Side-chain substitutions in a nanobody modelled against UPF0473 protein AOC36_06010

The starting design was a 123-residue nanobody, modelled against the helices and an exposed strand of UPF0473 protein AOC36_06010 from the Terrabacteria group. All structures and binding outcomes described here were computed, not measured.

Target sequence: MDETTMIVIDNEGNEVTMEILFTFKDDNYGKEYVLYINPEDEDGEVYVSSYTEEGELLDITDEQEWDMIEEVFNAFILKHDEDLVH

Starting nanobody sequence: QVQLQESGGGLVQAGSSLRLACAATGSISNIKIMGWYRQAPGKQRGMVAIIGDDGKTKYADSVKGRFTISRDNAKNTVYLQMNSLKPEDTATYYCHAYSSGRVGGKISIEDYWGQGTQVTVSS

Predicted starting complex, target first:
Amino acid sequence: MDETTMIVIDNEGNEVTMEILFTFKDDNYGKEYVLYINPEDEDGEVYVSSYTEEGELLDITDEQEWDMIEEVFNAFILKHDEDLVH
Amino acid sequence: QVQLQESGGGLVQAGSSLRLACAATGSISNIKIMGWYRQAPGKQRGMVAIIGDDGKTKYADSVKGRFTISRDNAKNTVYLQMNSLKPEDTATYYCHAYSSGRVGGKISIEDYWGQGTQVTVSS
Repeated sequence: MDETTMIVIDNEGNEVTMEILFTFKDDNYGKEYVLYINPEDEDGEVYVSSYTEEGELLDITDEQEWDMIEEVFNAFILKHDEDLVH
Repeated sequence: QVQLQESGGGLVQAGSSLRLACAATGSISNIKIMGWYRQAPGKQRGMVAIIGDDGKTKYADSVKGRFTISRDNAKNTVYLQMNSLKPEDTATYYCHAYSSGRVGGKISIEDYWGQGTQVTVSS
């Protein structure tokens, strides 16, 4: 498996290969997070999940948790501006 | 939709100053980063200066100490103060806005560009 990609199952049960933008761990929540895109989509949408040691992707529903993740993502964007400018 | 309106470009002599402004209008609540990029003929477009909604800034090495980016959040306007201009600063300067927002467990991102304003620095 390519360390920059992962397989996810869509809502119709199909396997979709996704490109990983980055991962991070947050000590306050004790979780690891993955931010990823579908390279075949041109929508500019970034998927966000936490993941278990077994590789299960979990939705994020807590507002404070989301606020933290968005802050991390925006810091990533500011740091990597050349890579994300179209 | 976000519209970016640039102003302040022109022709100046080396050592002079110029101040660029870019006003953002439209769906502006999700703009996280604004900034300036420039492109000279035969070169790739490159970052000049960017500023986040938290006030953090980043500059290209070639402009550090000479250029200052600032943002007026009340007017959604970003400024580039360009001091000690050199002929190598000659380029088309583009305003850029990066927006992001949460939509149903995803982050939706968009980039917006101005039309560009010419800065020409003669020796």

Numbering runs sequentially along each chain, without an antibody numbering scheme. The nanobody's CDR3 loop formed backbone hydrogen bonds with target G44 and V46 and laid side chains against target W66, F73 and I77. CDR1 and CDR2 met the helical stretch from target N74 to L78 and the acidic residues just beyond it. Each variant was built from, and compared with, the best design so far, called the reference.

I109→L, in CDR3, was predicted to leave binding essentially unchanged. Isoleucine had packed against target G44, V46 and F73. Leucine lost the packing on G44 but kept the rest, along with the backbone hydrogen bond to G44, so the site appeared to accept either branching pattern. The starting design remained the reference.

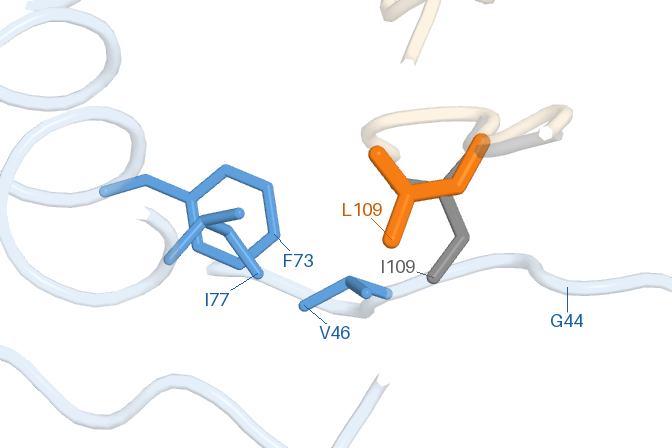
I109→L with target G44, V46, F73 and I77; close-ups show the old side chain in gray, the new one in orange and target residues in blue. Dashes in these pictures mark polar contacts in a single prediction; some don't hold up in repeat predictions, and the text doesn't count them.

The affinity of the CDR3 variant K106→S was estimated to be close to that of the reference. Lysine had lain across target E45 and Y47, forming a salt bridge with E45. Serine hydrogen-bonded to E45 and still touched Y47, suggesting that a small polar group could stand in for the charge. It was not adopted.

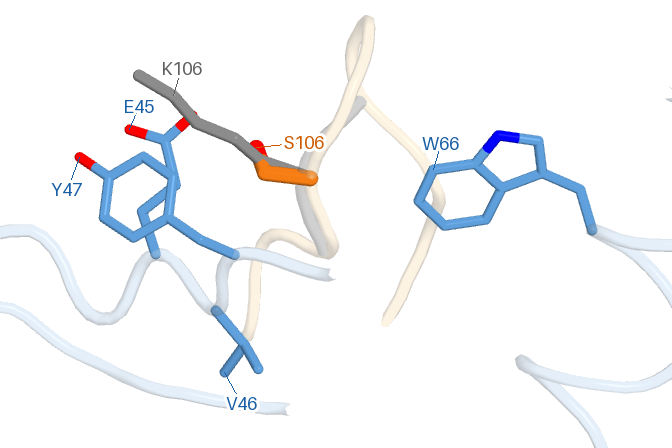
K106→S with target E45, V46, Y47 and W66.

For R102→T, also in CDR3, no clear change in binding was predicted. Threonine gave up arginine's salt bridge with target E63, stayed against W66 and hydrogen-bonded to E70. Elsewhere, new contacts, including a salt bridge from binder K32 to target E70, may have offset lost packing on target W66 and D81. The reference kept arginine.

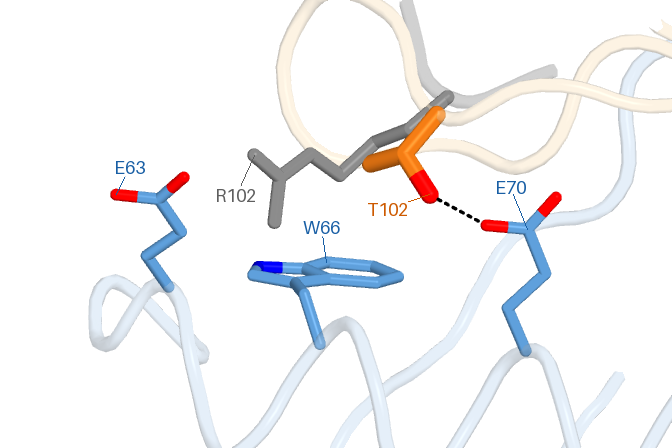
R102→T with target E63, W66 and E70.

S100→G and I107→L, made together in CDR3, were predicted to weaken binding. Serine had hydrogen-bonded to target N74, and isoleucine had packed against target V48, W66 and F73. The pair removed a hydroxyl and reshaped a hydrophobic contact, but the variant could not be placed reliably and neither substitution could be singled out. Both were dropped.

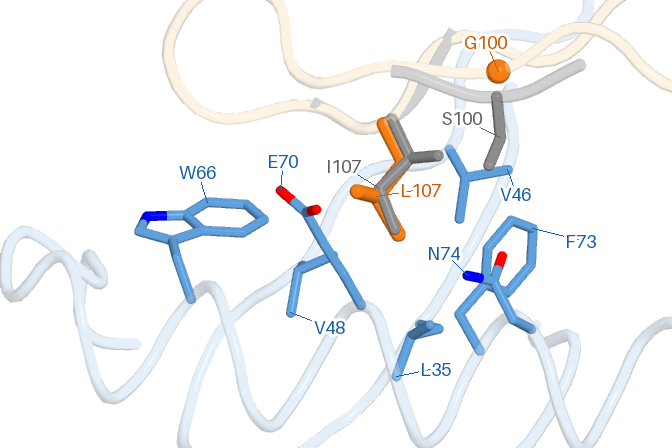
I107→L and S100→G with target L35, V46, V48, W66, E70, F73 and N74.

The R102→M variant's estimated affinity was lower than the reference's. Methionine is long and flexible like arginine but cannot form its salt bridge with target E63. Threonine had lost that bridge without penalty, however, so charge alone was an insufficient explanation. The modelled pose was uncertain, and methionine was discarded.

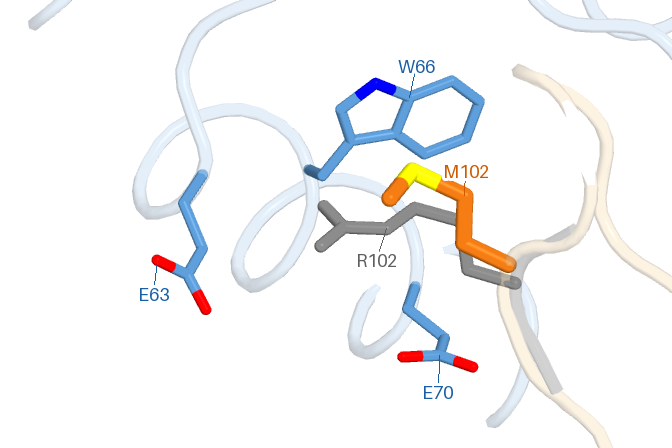
R102→M with target E63, W66 and E70.

The predicted effect of K32→H, in CDR1, was negligible. Histidine rested against target N74 as lysine had, which suggested that this contact did not require a long, charged side chain. The reference retained lysine.

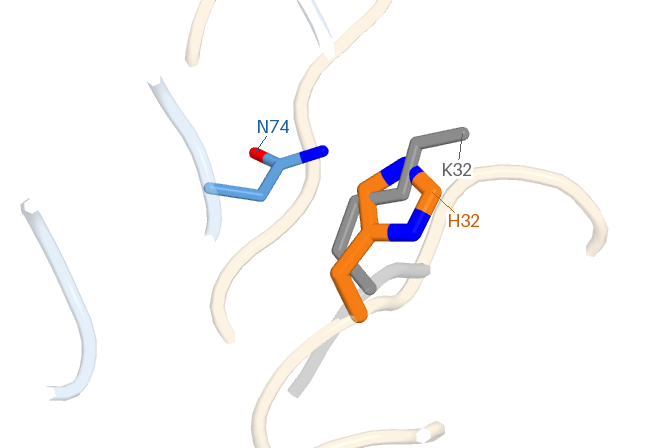
K32→H with target N74.

S108→G, in CDR3, left predicted binding about where it was. Serine had only grazed target G44 and E45, and glycine grazed E45 alone, so there was probably little to lose. Binder I50 also stopped packing on target D81, with no evident cost. Serine was kept.

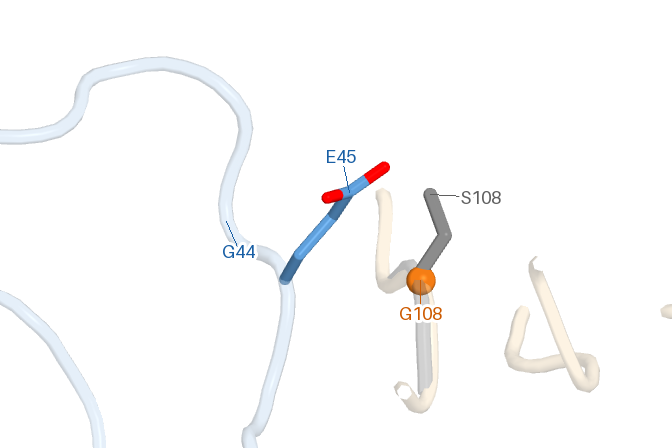
S108→G with target G44 and E45.

The I109→V variant was estimated to bind about as well as the reference. The shorter valine no longer packed on target G44 or V46, but it preserved the contact with F73 and the backbone hydrogen bond to G44. Isoleucine, leucine and valine all shared those two features, which were plausibly the important ones. Isoleucine stayed.

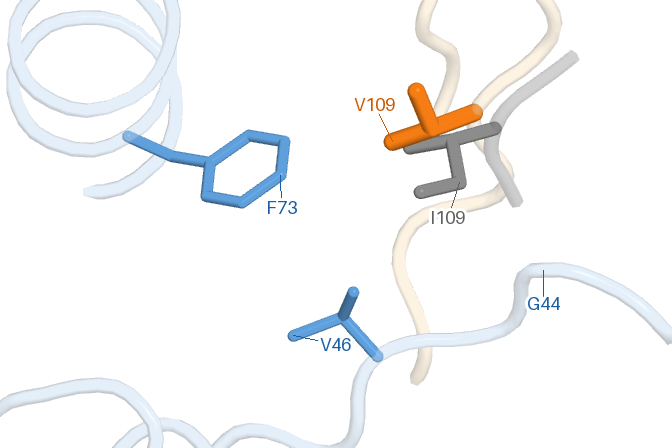
I109→V with target G44, V46 and F73.

For K106→M, the computed change in binding was minimal. Methionine lost the salt bridge but packed along target E45, V46 and Y47. With the serine result, this suggested that covering the strand near Y47 was enough, whether or not the side chain was charged. The reference was unchanged.

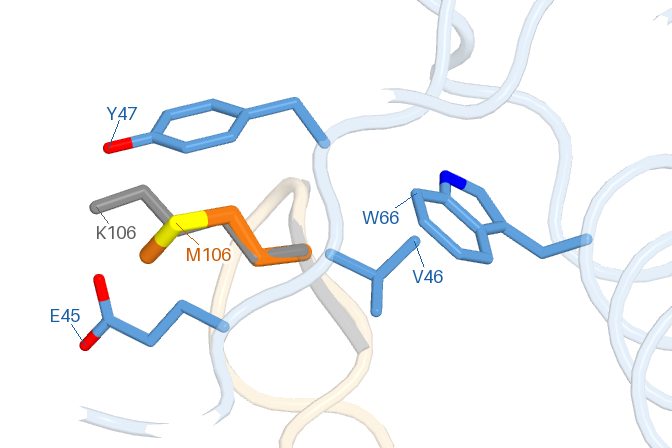
K106→M with target E45, V46, Y47 and W66.

Y98→H, in CDR3, was predicted to make little difference to binding. The smaller ring still packed on target I77, apparently doing the same job as tyrosine, and binder framework residue M47 gained a contact with target E82. Histidine was not carried forward.

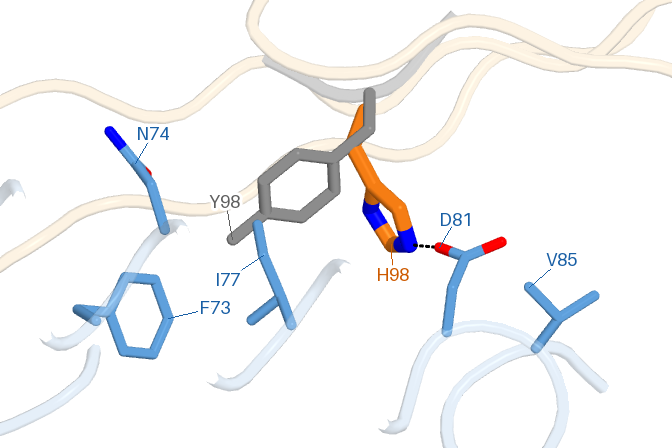
Y98→H with target F73, N74, I77, D81 and V85.

The affinity estimated for R102→G was far below that of the reference. Glycine has no side chain to reach target E63 or cover W66, and it may also have loosened CDR3. These remained inferences, since no dependable pose emerged. The variant was set aside.

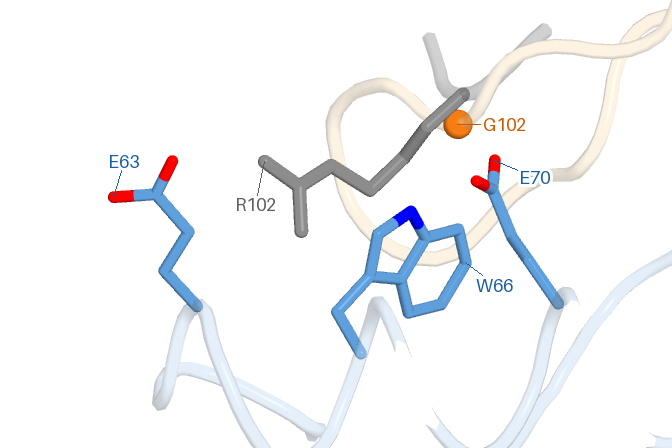
R102→G with target E63, W66 and E70.

For K56→F in CDR2 combined with R102→S, the prediction was a large decrease in binding. Binder K56 had only brushed target L78, whereas R102 had engaged E63 and W66. Serine offers little surface for packing on a tryptophan, but the pose was uncertain and the bulky phenylalanine could also have been responsible. Neither was retained.

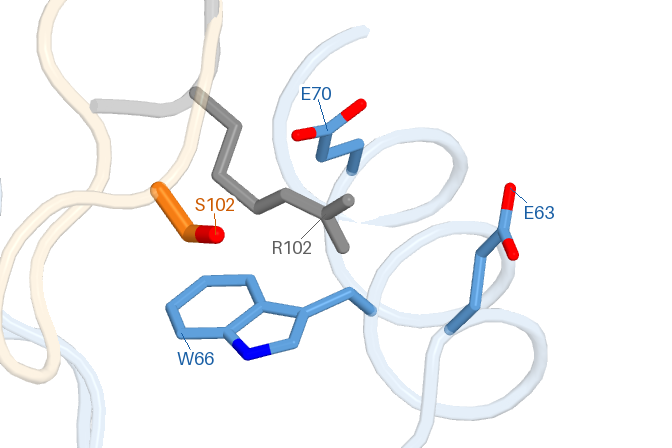
R102→S with target E63, W66 and E70.

R102→K was predicted to weaken binding. Lysine preserved the positive charge but lacked the flat guanidinium group, which may have suited arginine to both target E63 and the ring of W66. The variant could not be positioned with confidence, but charge by itself appeared insufficient. Arginine remained.

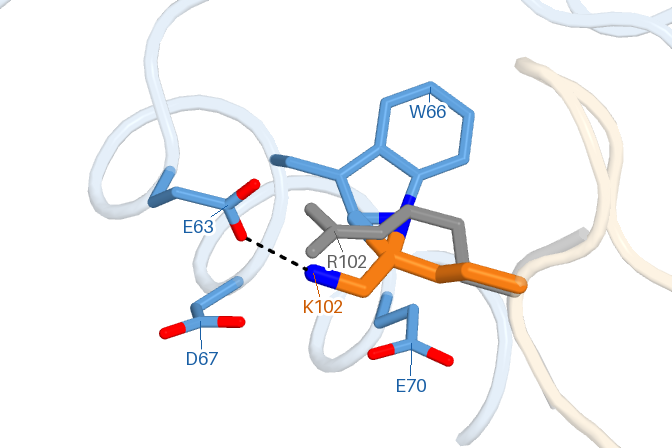
R102→K with target E63, W66, D67 and E70.

The CDR2 variant K58→N had a far higher estimated affinity than the reference. Lysine had formed salt bridges with target D81 and E82 and a hydrogen bond to the backbone of K79. Asparagine instead bonded to the backbone of target L78, and binder Y98 gained a hydrogen bond to target N74. A short amide may fit this helix end better than a flexible lysine, whose exposed salt bridges compete with water. This variant became the reference.

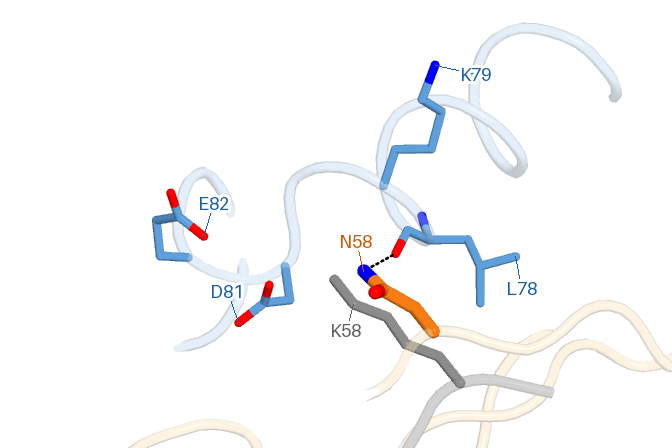
K58→N with target L78, K79, D81 and E82.

For Y98→F, no appreciable change in binding was predicted. Removing the hydroxyl eliminated the new hydrogen bond to target N74, while the ring stayed on I77 and binder M47 gained contacts with target E82. As with histidine, ring packing seemed to matter more than the hydroxyl. The reference kept tyrosine.

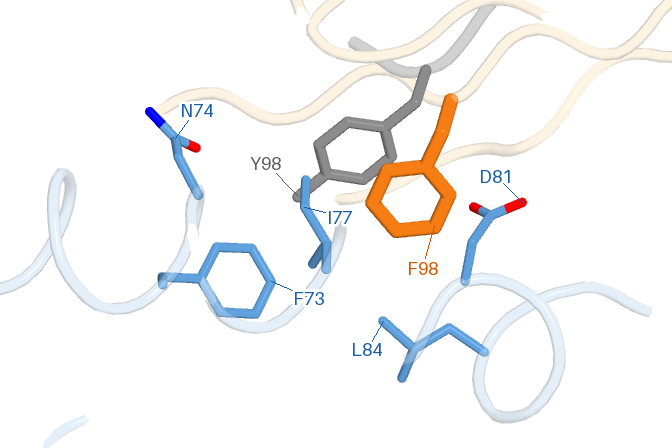
Y98→F with target F73, N74, I77, D81 and L84.

G101→R and D111→N, made together in CDR3, were predicted to strengthen binding. Binder position 101 only skimmed target E70 before and after. Aspartate at binder position 111 had lain loosely by target L84, V85 and H86, whereas asparagine hydrogen-bonded to the L84 backbone. Both substitutions also made the binder more positive, which could suit this acidic target, but their contributions could not be separated. Both entered the reference.

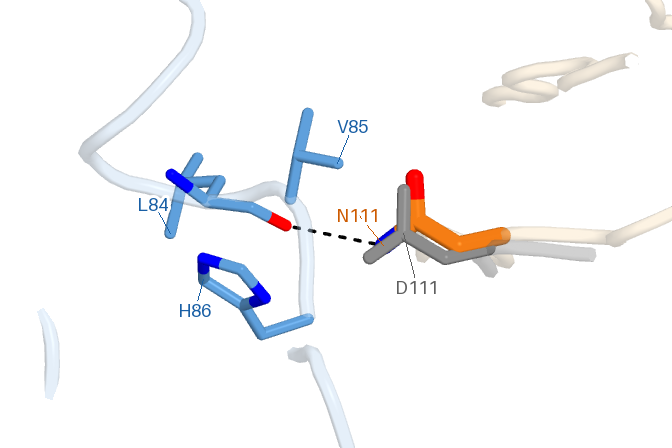
D111→N with target L84, V85 and H86.

The I107→V variant's affinity was estimated to be much lower than the reference's. Valine kept the backbone hydrogen bond to target V46 and the packing on W66 and F73, but no longer reached V48. Removing one methyl group probably left a gap between the target's strand and helix, although the same shortening had been tolerated at binder position 109. Isoleucine was retained.

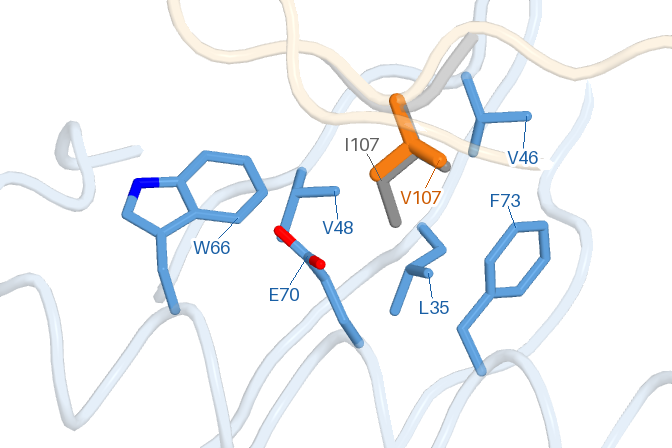
I107→V with target L35, V46, V48, W66, E70 and F73.

For R102→I, the predicted change was an increase in binding. Isoleucine gave up the salt bridge to target E63 and packed on W66 and E70. Binder K32 and S100 gained a salt bridge and a hydrogen bond, respectively, with target E70, and binder Y98 packed on target N74, while binder I107 lost contact with W66. Like threonine, isoleucine branches at its β-carbon, a compact shape that may seat the loop against the helix. This variant became the reference.

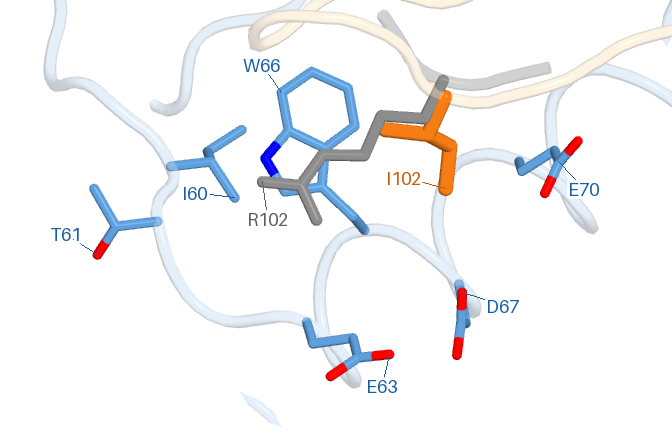
R102→I with target I60, T61, E63, W66, D67 and E70.

I33→V, in CDR1, was predicted to weaken binding greatly. Isoleucine had packed on target I77 and L78, which valine scarcely reached. Binder K32 also lost its salt bridge to target E70, and binder Y98 its packing on target N74. New contacts with target F73 and L84 did not compensate, suggesting that the longer side chain anchored CDR1. Valine was not kept.

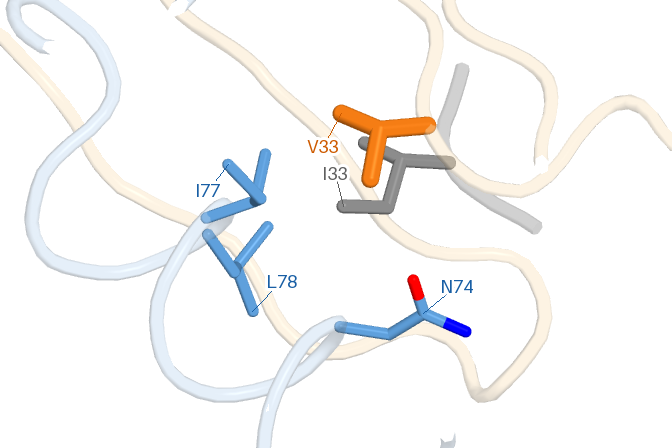
I33→V with target N74, I77 and L78.

The best design overall carried K58→N, G101→R, R102→I and D111→N. It had a confidently modelled interface and was predicted to bind far more strongly than the starting design.

Final nanobody sequence: QVQLQESGGGLVQAGSSLRLACAATGSISNIKIMGWYRQAPGKQRGMVAIIGDDGKTNYADSVKGRFTISRDNAKNTVYLQMNSLKPEDTATYYCHAYSSRIVGGKISIENYWGQGTQVTVSS

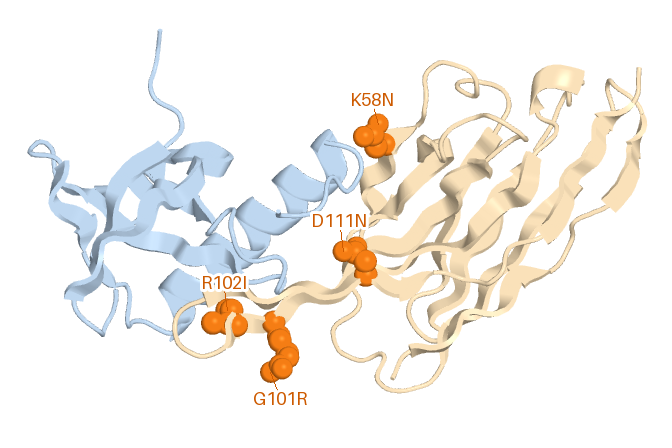
The whole final complex, with the target in pale blue, the binder in pale orange and side chains that differ from the start as orange spheres.

The predictions favored a binder that paired its CDR3 backbone with target G44 and V46 and filled two hydrophobic patches. Binder I107 reached target V48 and F73, and binder I33 covered target I77 and L78. Shortening either to valine was heavily penalized.

At binder position 102, beside target W66 and E70, isoleucine was favored, while threonine matched arginine on the starting background. Methionine, lysine and especially glycine were disfavored, as was serine when paired with K56→F. At binder position 58, the predictions strongly preferred asparagine, which in the final design bonded to the backbone of target L78 and K79. Binder K32 and S100 supplied polar partners for target E70, and R101 and N111 were supported only as a pair.

Other binder positions were more permissive: 109 accepted several branched aliphatic side chains against target F73, 98 accepted several rings against target I77, and 106 did not need a charge. On the whole, the predictions favored close packing and short hydrogen-bonding side chains, and argued against preserving a salt bridge merely because the target was acidic.